Student: The target is adenosylcobinamide kinase from Blautia liquoris.

Target sequence: MIVIFGGAYQGKLEYAKKTYGLTDQDLFFCREDTDRVDFSRKAICYLDSFIYAMISRGEDPFEYLKKHAELLSDKIIICNDLSCGIVPTDPLMRRFREENGRILSYLCQNAGHVIRIFCSLPLTMKC

Starting nanobody, numbered sequentially: QVQLQESGGGLVQAGGSLRLSCAASGNTSGIYVLGWYRQAPGKEREFVAAILRNGTPYYADSVKGRFTISRDNAKNTVYLQMNSLKPEDTAVYYCASGLRKYWGQGTQVTVSS

Here is the predicted structure of the unmutated complex.
């Protein structure tokens, strides 16, 4: 498993496509209304949007990802890091931020490779 | 597209009650969260309450215990029951979806002392 994370608009997807030779057919884009992850794709993009989608339905995204850990083992995960900036006063958005951080930490601990993207510059954090 | 329409605002005396409604129309299949925000003159828009599709509610601390959010999924409508109203609750109340992608036009609530 490869985890690529960083702030929004930092060039994470562009880095992943170039570095791992991904085409559009290799990519699964999570959205705010995504019911399930398509594990047939090589890369899962915007995992933070899937985390939000599950929380919004009253479901547990952490349990979902743990149940599918074997299917994730060969994936490239691209996720926004939400830990920077002002903590939301909205309790739902606070829960989303906290859950995204817990899941990202879990994925990075279980990944063989972890890359942080900042201003389009990759930092290899684990290999 | 999603359209949100608020109703039920008005003038009420302090200690009184109002019930706001927000009807969602259009392509609502992807709308899992509906909520209420309010804006008093000269202030930032602030969170009031939200409700998940499964009925789980969230409240701002300033309204907890006084306001109750509920939803009728069959009608795509969310309700805000506002009890023990205070002059500080005077604002325009907006219905909003999820990550605040869709907003209603707002309904005025005025609480007189």
């Amino acid at each position: 498993m490869i985890v690529i994370f960083g702030g929004a608009y930092q060039g994470k997807l562009e880095y992943a496509k170039k570095t791992y030779g991904l085409t559009d057919q290799d990519l699964f884009f999570c959205r705010e209304d995504t019911d399930r992850v398509d594990f047939s794709r090589k890369a899962i993009c915007y995992l933070d949007s899937f985390i939000y989608a599950m929380i919004s339905r009253g479901e547990d995204p952490f349990e979902y990802l743990k149940k599918h850990a074997e299917l994730l083992s060969d994936k490239i995960i691209i996720c926004n890091d939400l830990s920077c900036g002002i903590v939301p006063t909205d309790p739902l958005m606070r829960r989303f931020r906290e859950e995204n951080g817990r899941i990202l930490s879990y994925l990075c601990q279980n990944a063989g490779h972890v890359i942080r993207i900042f201003c389009s510059l990759p930092l290899t954090m684990k290999c | 597209q999603v359209q949100l329409q608020e109703s039920g605002g008005g003038l009420v005396q302090a200690g009184g009650s109002l019930r706001l409604s927000c009807a969602a129309s259009g392509n609502t299949s992807g709308i899992y969260v509906l909520g209420w925000y309010r804006q008093a003159p000269g202030k930032e828009r602030e969170f009031v309450a939200a409700i998940l599709r499964n009925g789980t509610p969230y409240y701002a601390d300033s309204v907890k215990g006084r306001f109750t959010i509920s939803r009728d999924n069959a009608k795509n409508t969310v309700y805000l029951q506002m009890n023990s109203l205070k002059p500080e609750d005077t604002a325009v109340y907006y219905c909003a979806s999820g990550l605040r992608k869709y907003w209603g036009q707002g309904t005025q609530v005025t609480v007189s002392s």

Tutor: Every structure and effect described here comes from computed predictions, not from measurement.

Student: What does the binder swap Leu52Tyr do in the first trial?

Tutor: Predicted binding is reduced. Leu52, in CDR2, rests against the target's Ser56 and Leu92. With tyrosine no reliable complex emerges, perhaps because the ring is too bulky there.

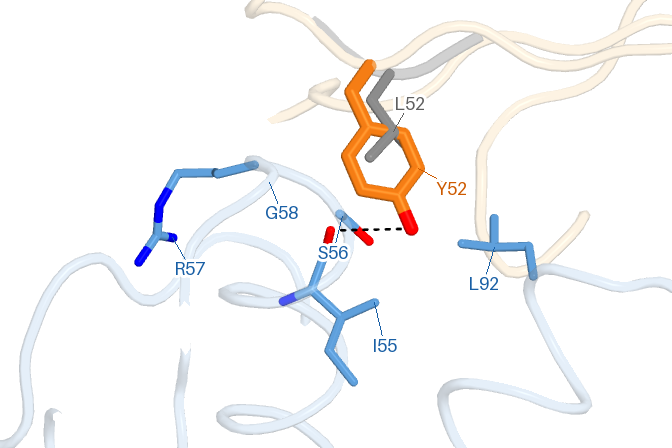
Leu52Tyr near target Ser56 and Leu92, with the old side chain gray, the new one orange and target residues blue. Only one of the repeated predictions is pictured each time, with dashes for its possible hydrogen bonds; the text goes by what most predictions agree on, which may be fewer bonds.

Student: And Val33Tyr + Asn54Gln?

Tutor: The pair is predicted to be damaging. Val33, in CDR1, also lies against target Ser56 and Leu92, while Asn54, in CDR2, grazes target Arg57 and Gly58. The variant's placement is uncertain; crowding at 33 is plausible, but either swap could be responsible.

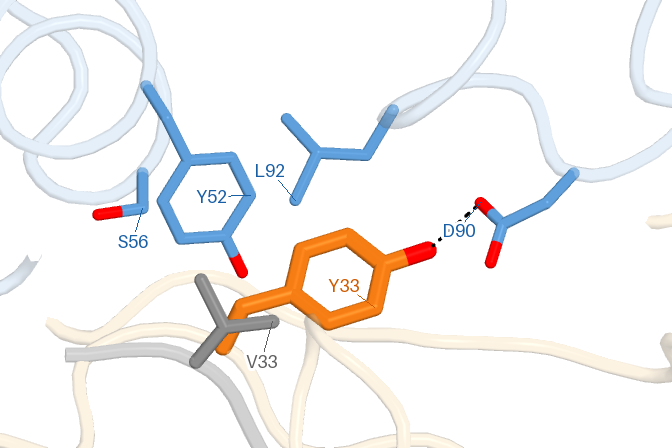
Val33Tyr near target Tyr52, Ser56 and Leu92.

Student: How does Tyr32Thr fare?

Tutor: Predicted binding is essentially unchanged. This CDR1 tyrosine leans on target Asp33, Ser56 and Arg57, whereas threonine just hydrogen-bonds to Ser56. The ring seems dispensable, and the starting design remains the incumbent.

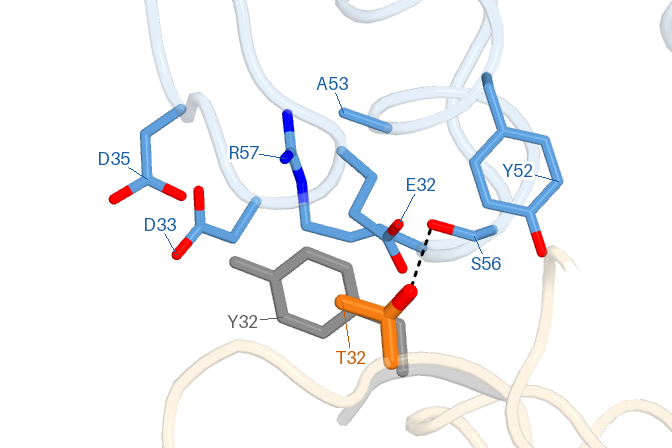
Tyr32Thr near target Asp33, Ser56 and Arg57.

Student: What about Tyr32Gly?

Tutor: Predicted binding is improved, giving a new incumbent. Glycine only brushes target Ser56, but the binder's Arg53 gains a backbone-to-backbone hydrogen bond with that serine, and its Leu99 reaches target Phe96. Removing the side chain may let neighboring loops settle closer.

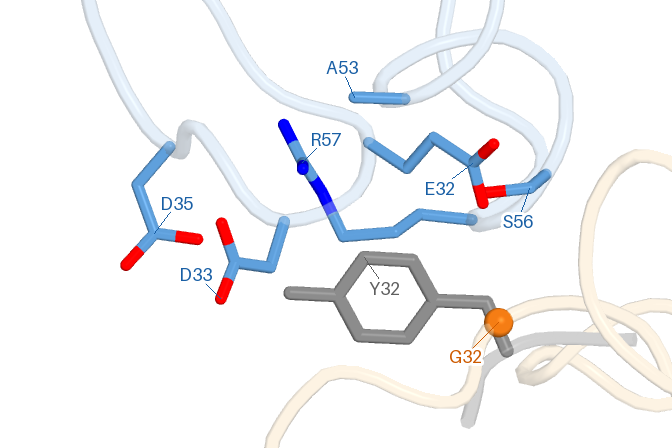
Tyr32Gly near target Asp33, Ser56 and Arg57.

Student: What comes of Val33Ile + Leu99Val?

Tutor: Predicted binding is reduced. Leu99, in CDR3, touches target Glu32, Tyr52, Met93 and Phe96. Valine might fall short of them, or isoleucine might crowd target Ser56 and Leu92, but the modelled complex is too uncertain to tell.

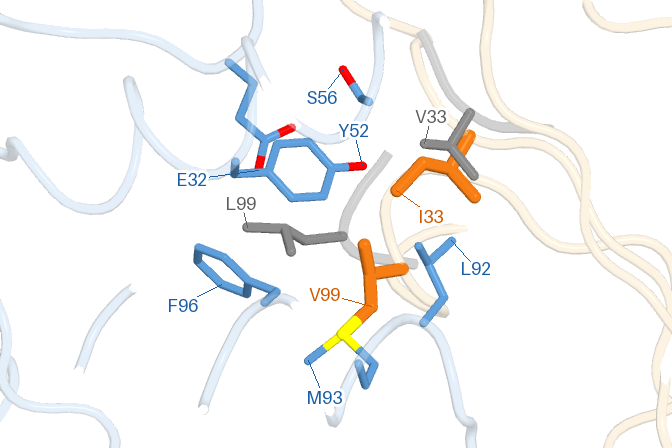
Val33Ile + Leu99Val near target Tyr52, Ser56, Leu92 and Phe96.

Student: And Val33Thr + Leu99Arg?

Tutor: This is predicted to be advantageous and becomes the incumbent. Threonine keeps valine's shape and contacts, adding a hydrogen bond to target Tyr52. Arg99 gives up target Met93 but still lies along Tyr52 and Phe96, with salt bridges to Glu32 and Asp48. The binder's Arg100 also pairs with target Asp90. Both swaps appear to supply polar partners, though their shares cannot be separated.

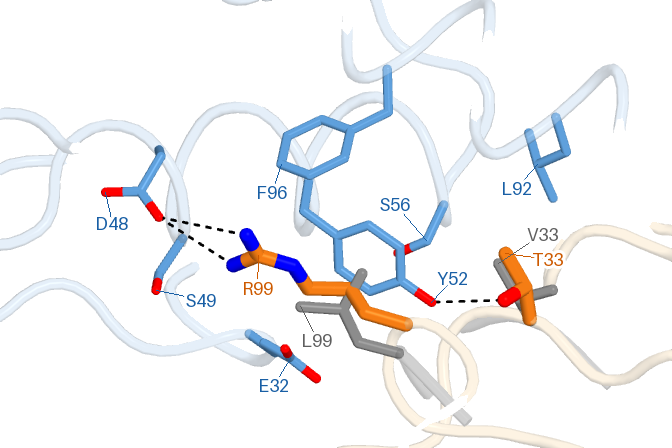
Val33Thr + Leu99Arg near target Glu32, Asp48, Tyr52 and Phe96.

Student: What happens with Leu52Val + Gly98Ala?

Tutor: Predicted binding is sharply reduced. Valine still touches target Ser56 and Leu92, and CDR3 position 98 skims target Glu32 and Tyr52 as before. However, the binder's Thr33 loses its hydrogen bond to Tyr52 and its contact with Ser56. A shorter side chain at 52 or an added methyl at 98 may shift the fit.

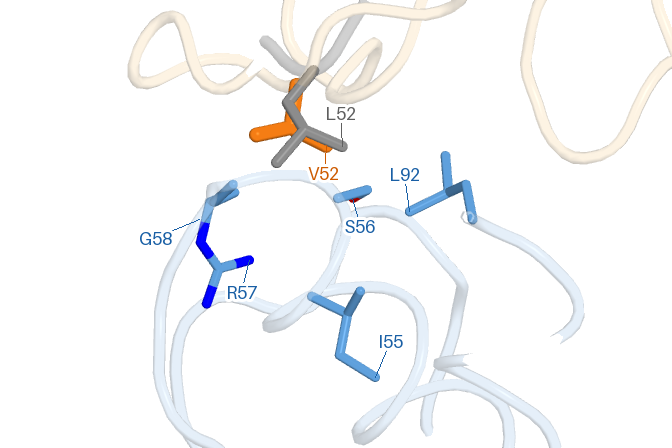
Leu52Val near target Ile55, Ser56 and Leu92.

Student: What does Arg100Pro do?

Tutor: Predicted binding is improved, and the swap carries forward. Arg100's salt bridge to target Asp90 and contact with Met93 disappear, and proline makes no lasting target contact. The backbone hydrogen bond to target Tyr52 passes from binder Arg99 to Gly98. Proline may hold CDR3 in a useful shape that outweighs the lost bridge.

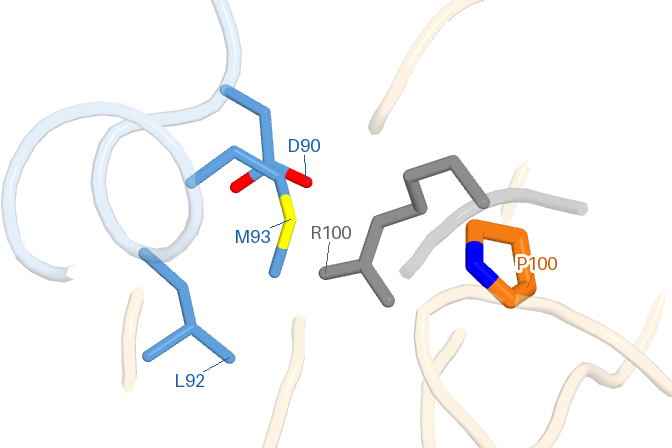
Arg100Pro near target Asp90 and Met93.

Student: And Leu52Ile?

Tutor: It is predicted to be tolerated, without displacing the incumbent. Isoleucine, equally large and hydrophobic, covers the same target residues, Ser56 and Leu92.

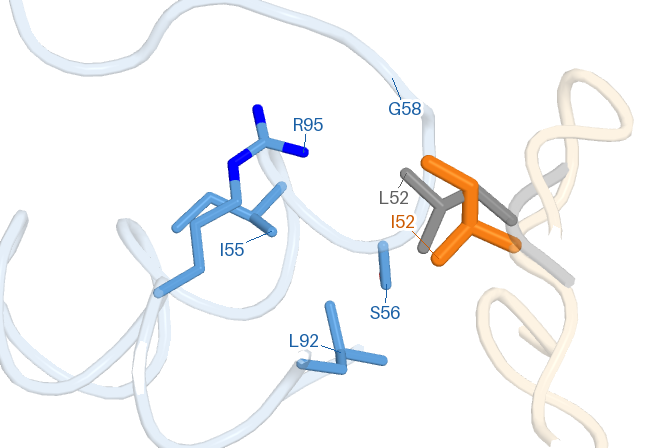
Leu52Ile near target Ile55, Ser56 and Leu92.

Student: How about Thr33Arg + Asn54Thr?

Tutor: The pair is predicted to be severely damaging. Arg33 forms a salt bridge with target Asp90 and still touches Leu92, while Thr54 only grazes target Arg57 and Gly58, where asparagine sat snugly. Bulk at 33 or looser contact at 54 could outweigh the new charge pair.

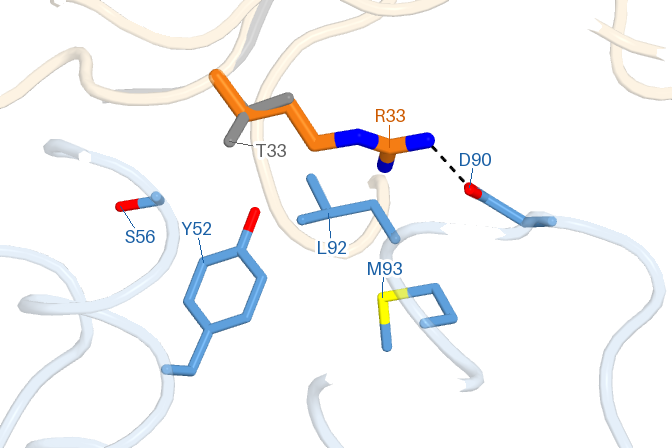
Thr33Arg near target Tyr52, Asp90 and Leu92.

Student: What about Leu52Ile + Asn54Asp?

Tutor: Predicted binding is improved, so both swaps enter the incumbent. Ile52 keeps leucine's contacts and was neutral alone, which points to Asp54. Aspartate rests on target Gly58 but no longer on Arg57, and binder Arg99 loses its bridge to target Glu32. These contacts do not explain the gain, though longer-range attraction to Arg57 is conceivable.

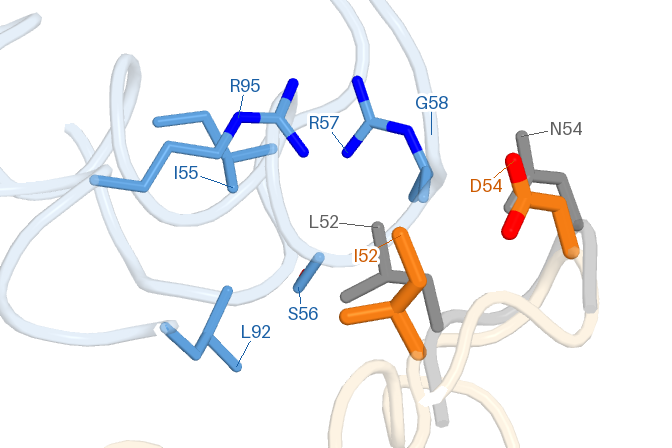
Leu52Ile + Asn54Asp near target Ser56, Arg57, Gly58 and Leu92.

Student: And Gly32His + Tyr59Asn?

Tutor: Predicted binding is greatly reduced. Histidine adds a hydrogen bond to target Ser56 and lies against Arg57, while CDR2 position 59 hardly meets target Pro91 either way. The added contacts do not explain the loss. Refilling position 32 may undo glycine's benefit, or Tyr59 may support the binder's own structure.

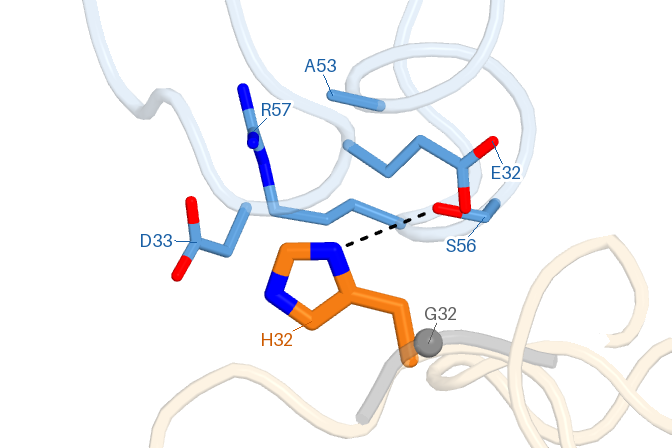
Gly32His near target Ser56 and Arg57.

Student: What follows from Ile52Thr + Tyr59Phe?

Tutor: They are predicted to be very damaging. Threonine keeps target Ser56 but loses Leu92, and binder Thr33 loses its hydrogen bond to target Tyr52. Phe59, like tyrosine, only skims target Pro91. Lost hydrophobic cover at 52 is a plausible cause, although this trial does not isolate it.

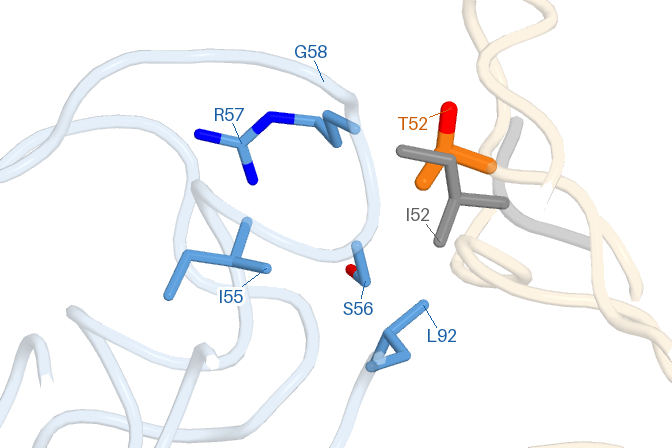
Ile52Thr near target Ser56 and Leu92.

Student: What does Thr33Phe do?

Tutor: Predicted binding is strongly reduced. Phenylalanine still touches target Leu92 but cannot make threonine's hydrogen bond to target Tyr52. Since valine lacks that bond too and served in earlier incumbents, size probably matters as well.

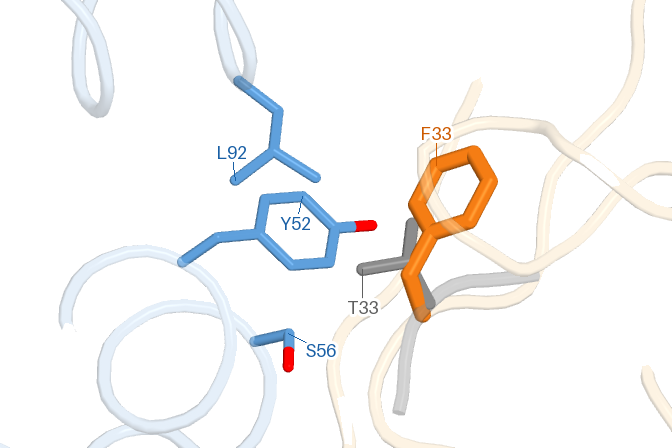
Thr33Phe near target Tyr52, Ser56 and Leu92.

Student: And Tyr59Ile + Gly98Met?

Tutor: Predicted binding is markedly reduced, with no dependable arrangement of the complex. In the incumbent, Tyr59 is peripheral, while Gly98's backbone hydrogen-bonds to target Tyr52. That close approach may leave no room for a side chain, but the swap at 59 could also contribute.

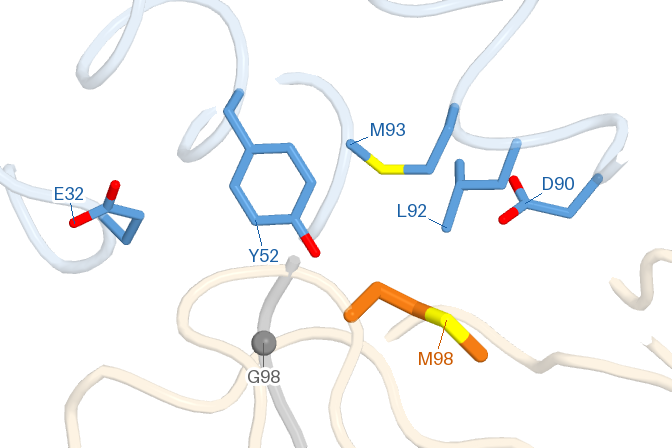
Gly98Met near target Glu32, Tyr52 and Met93.

Student: How does Ile52Leu + Arg99Leu fare?

Tutor: It is predicted to be heavily damaging. Leu52 keeps isoleucine's contacts. Leu99 touches target Tyr52 and Met93, but lacks arginine's salt bridge to Asp48 and its contacts with Glu32 and Phe96. As leucine and isoleucine were interchangeable at 52 earlier, losing arginine is the likely cause.

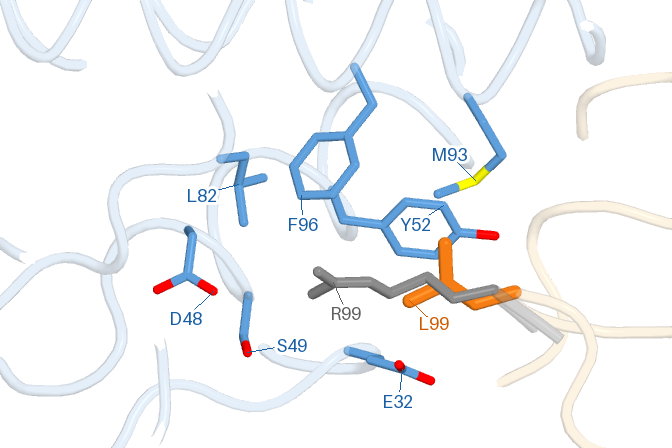
Arg99Leu near target Glu32, Asp48, Tyr52, Met93 and Phe96.

Student: Which design is best overall?

Tutor: The incumbent carrying Tyr32Gly + Val33Thr + Leu52Ile + Asn54Asp + Leu99Arg + Arg100Pro. Its predicted binding is greatly improved over the start, with moderate confidence in the modelled interface.

Final sequence: QVQLQESGGGLVQAGGSLRLSCAASGNTSGIGTLGWYRQAPGKEREFVAAIIRDGTPYYADSVKGRFTISRDNAKNTVYLQMNSLKPEDTAVYYCASGRPKYWGQGTQVTVSS

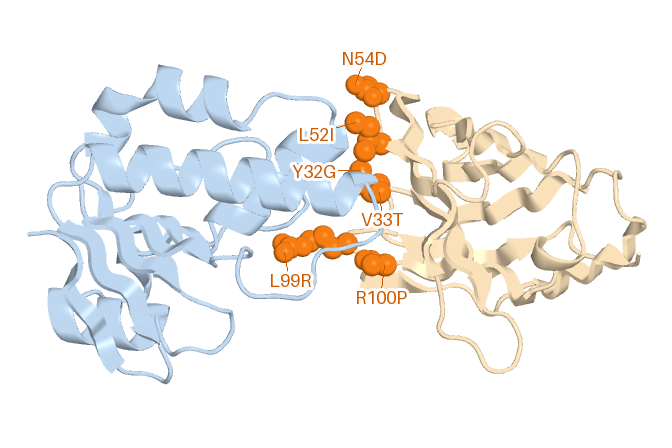
The whole final complex, with the target pale blue, the binder pale orange and side chains that differ from the start as orange spheres.

Student: What does this target want from a binder?

Tutor: The predictions favor arginine at binder position 99, lying along target Tyr52 and Phe96 and pairing with Asp48. They favor small, polar threonine at 33, bonding to target Tyr52, and leucine or isoleucine at 52, covering target Ser56 and Leu92. Glycine suits 32, proline suits 100 and aspartate apparently suits 54.

Binder Phe47 and Tyr58 lie against target Pro91, with Tyr58 also hydrogen-bonding to Arg95, and binder Arg53 bonds to the backbone of target Ser56; none of those three binder residues was varied.

The predictions disfavor bulk at 33 and an aromatic ring at 52. Shortening 52 or replacing Gly98 or Tyr59 also looks risky, though that evidence comes only from paired swaps. Extra contacts alone are a poor guide: neither arginine that bridges to target Asp90 survives in the best design.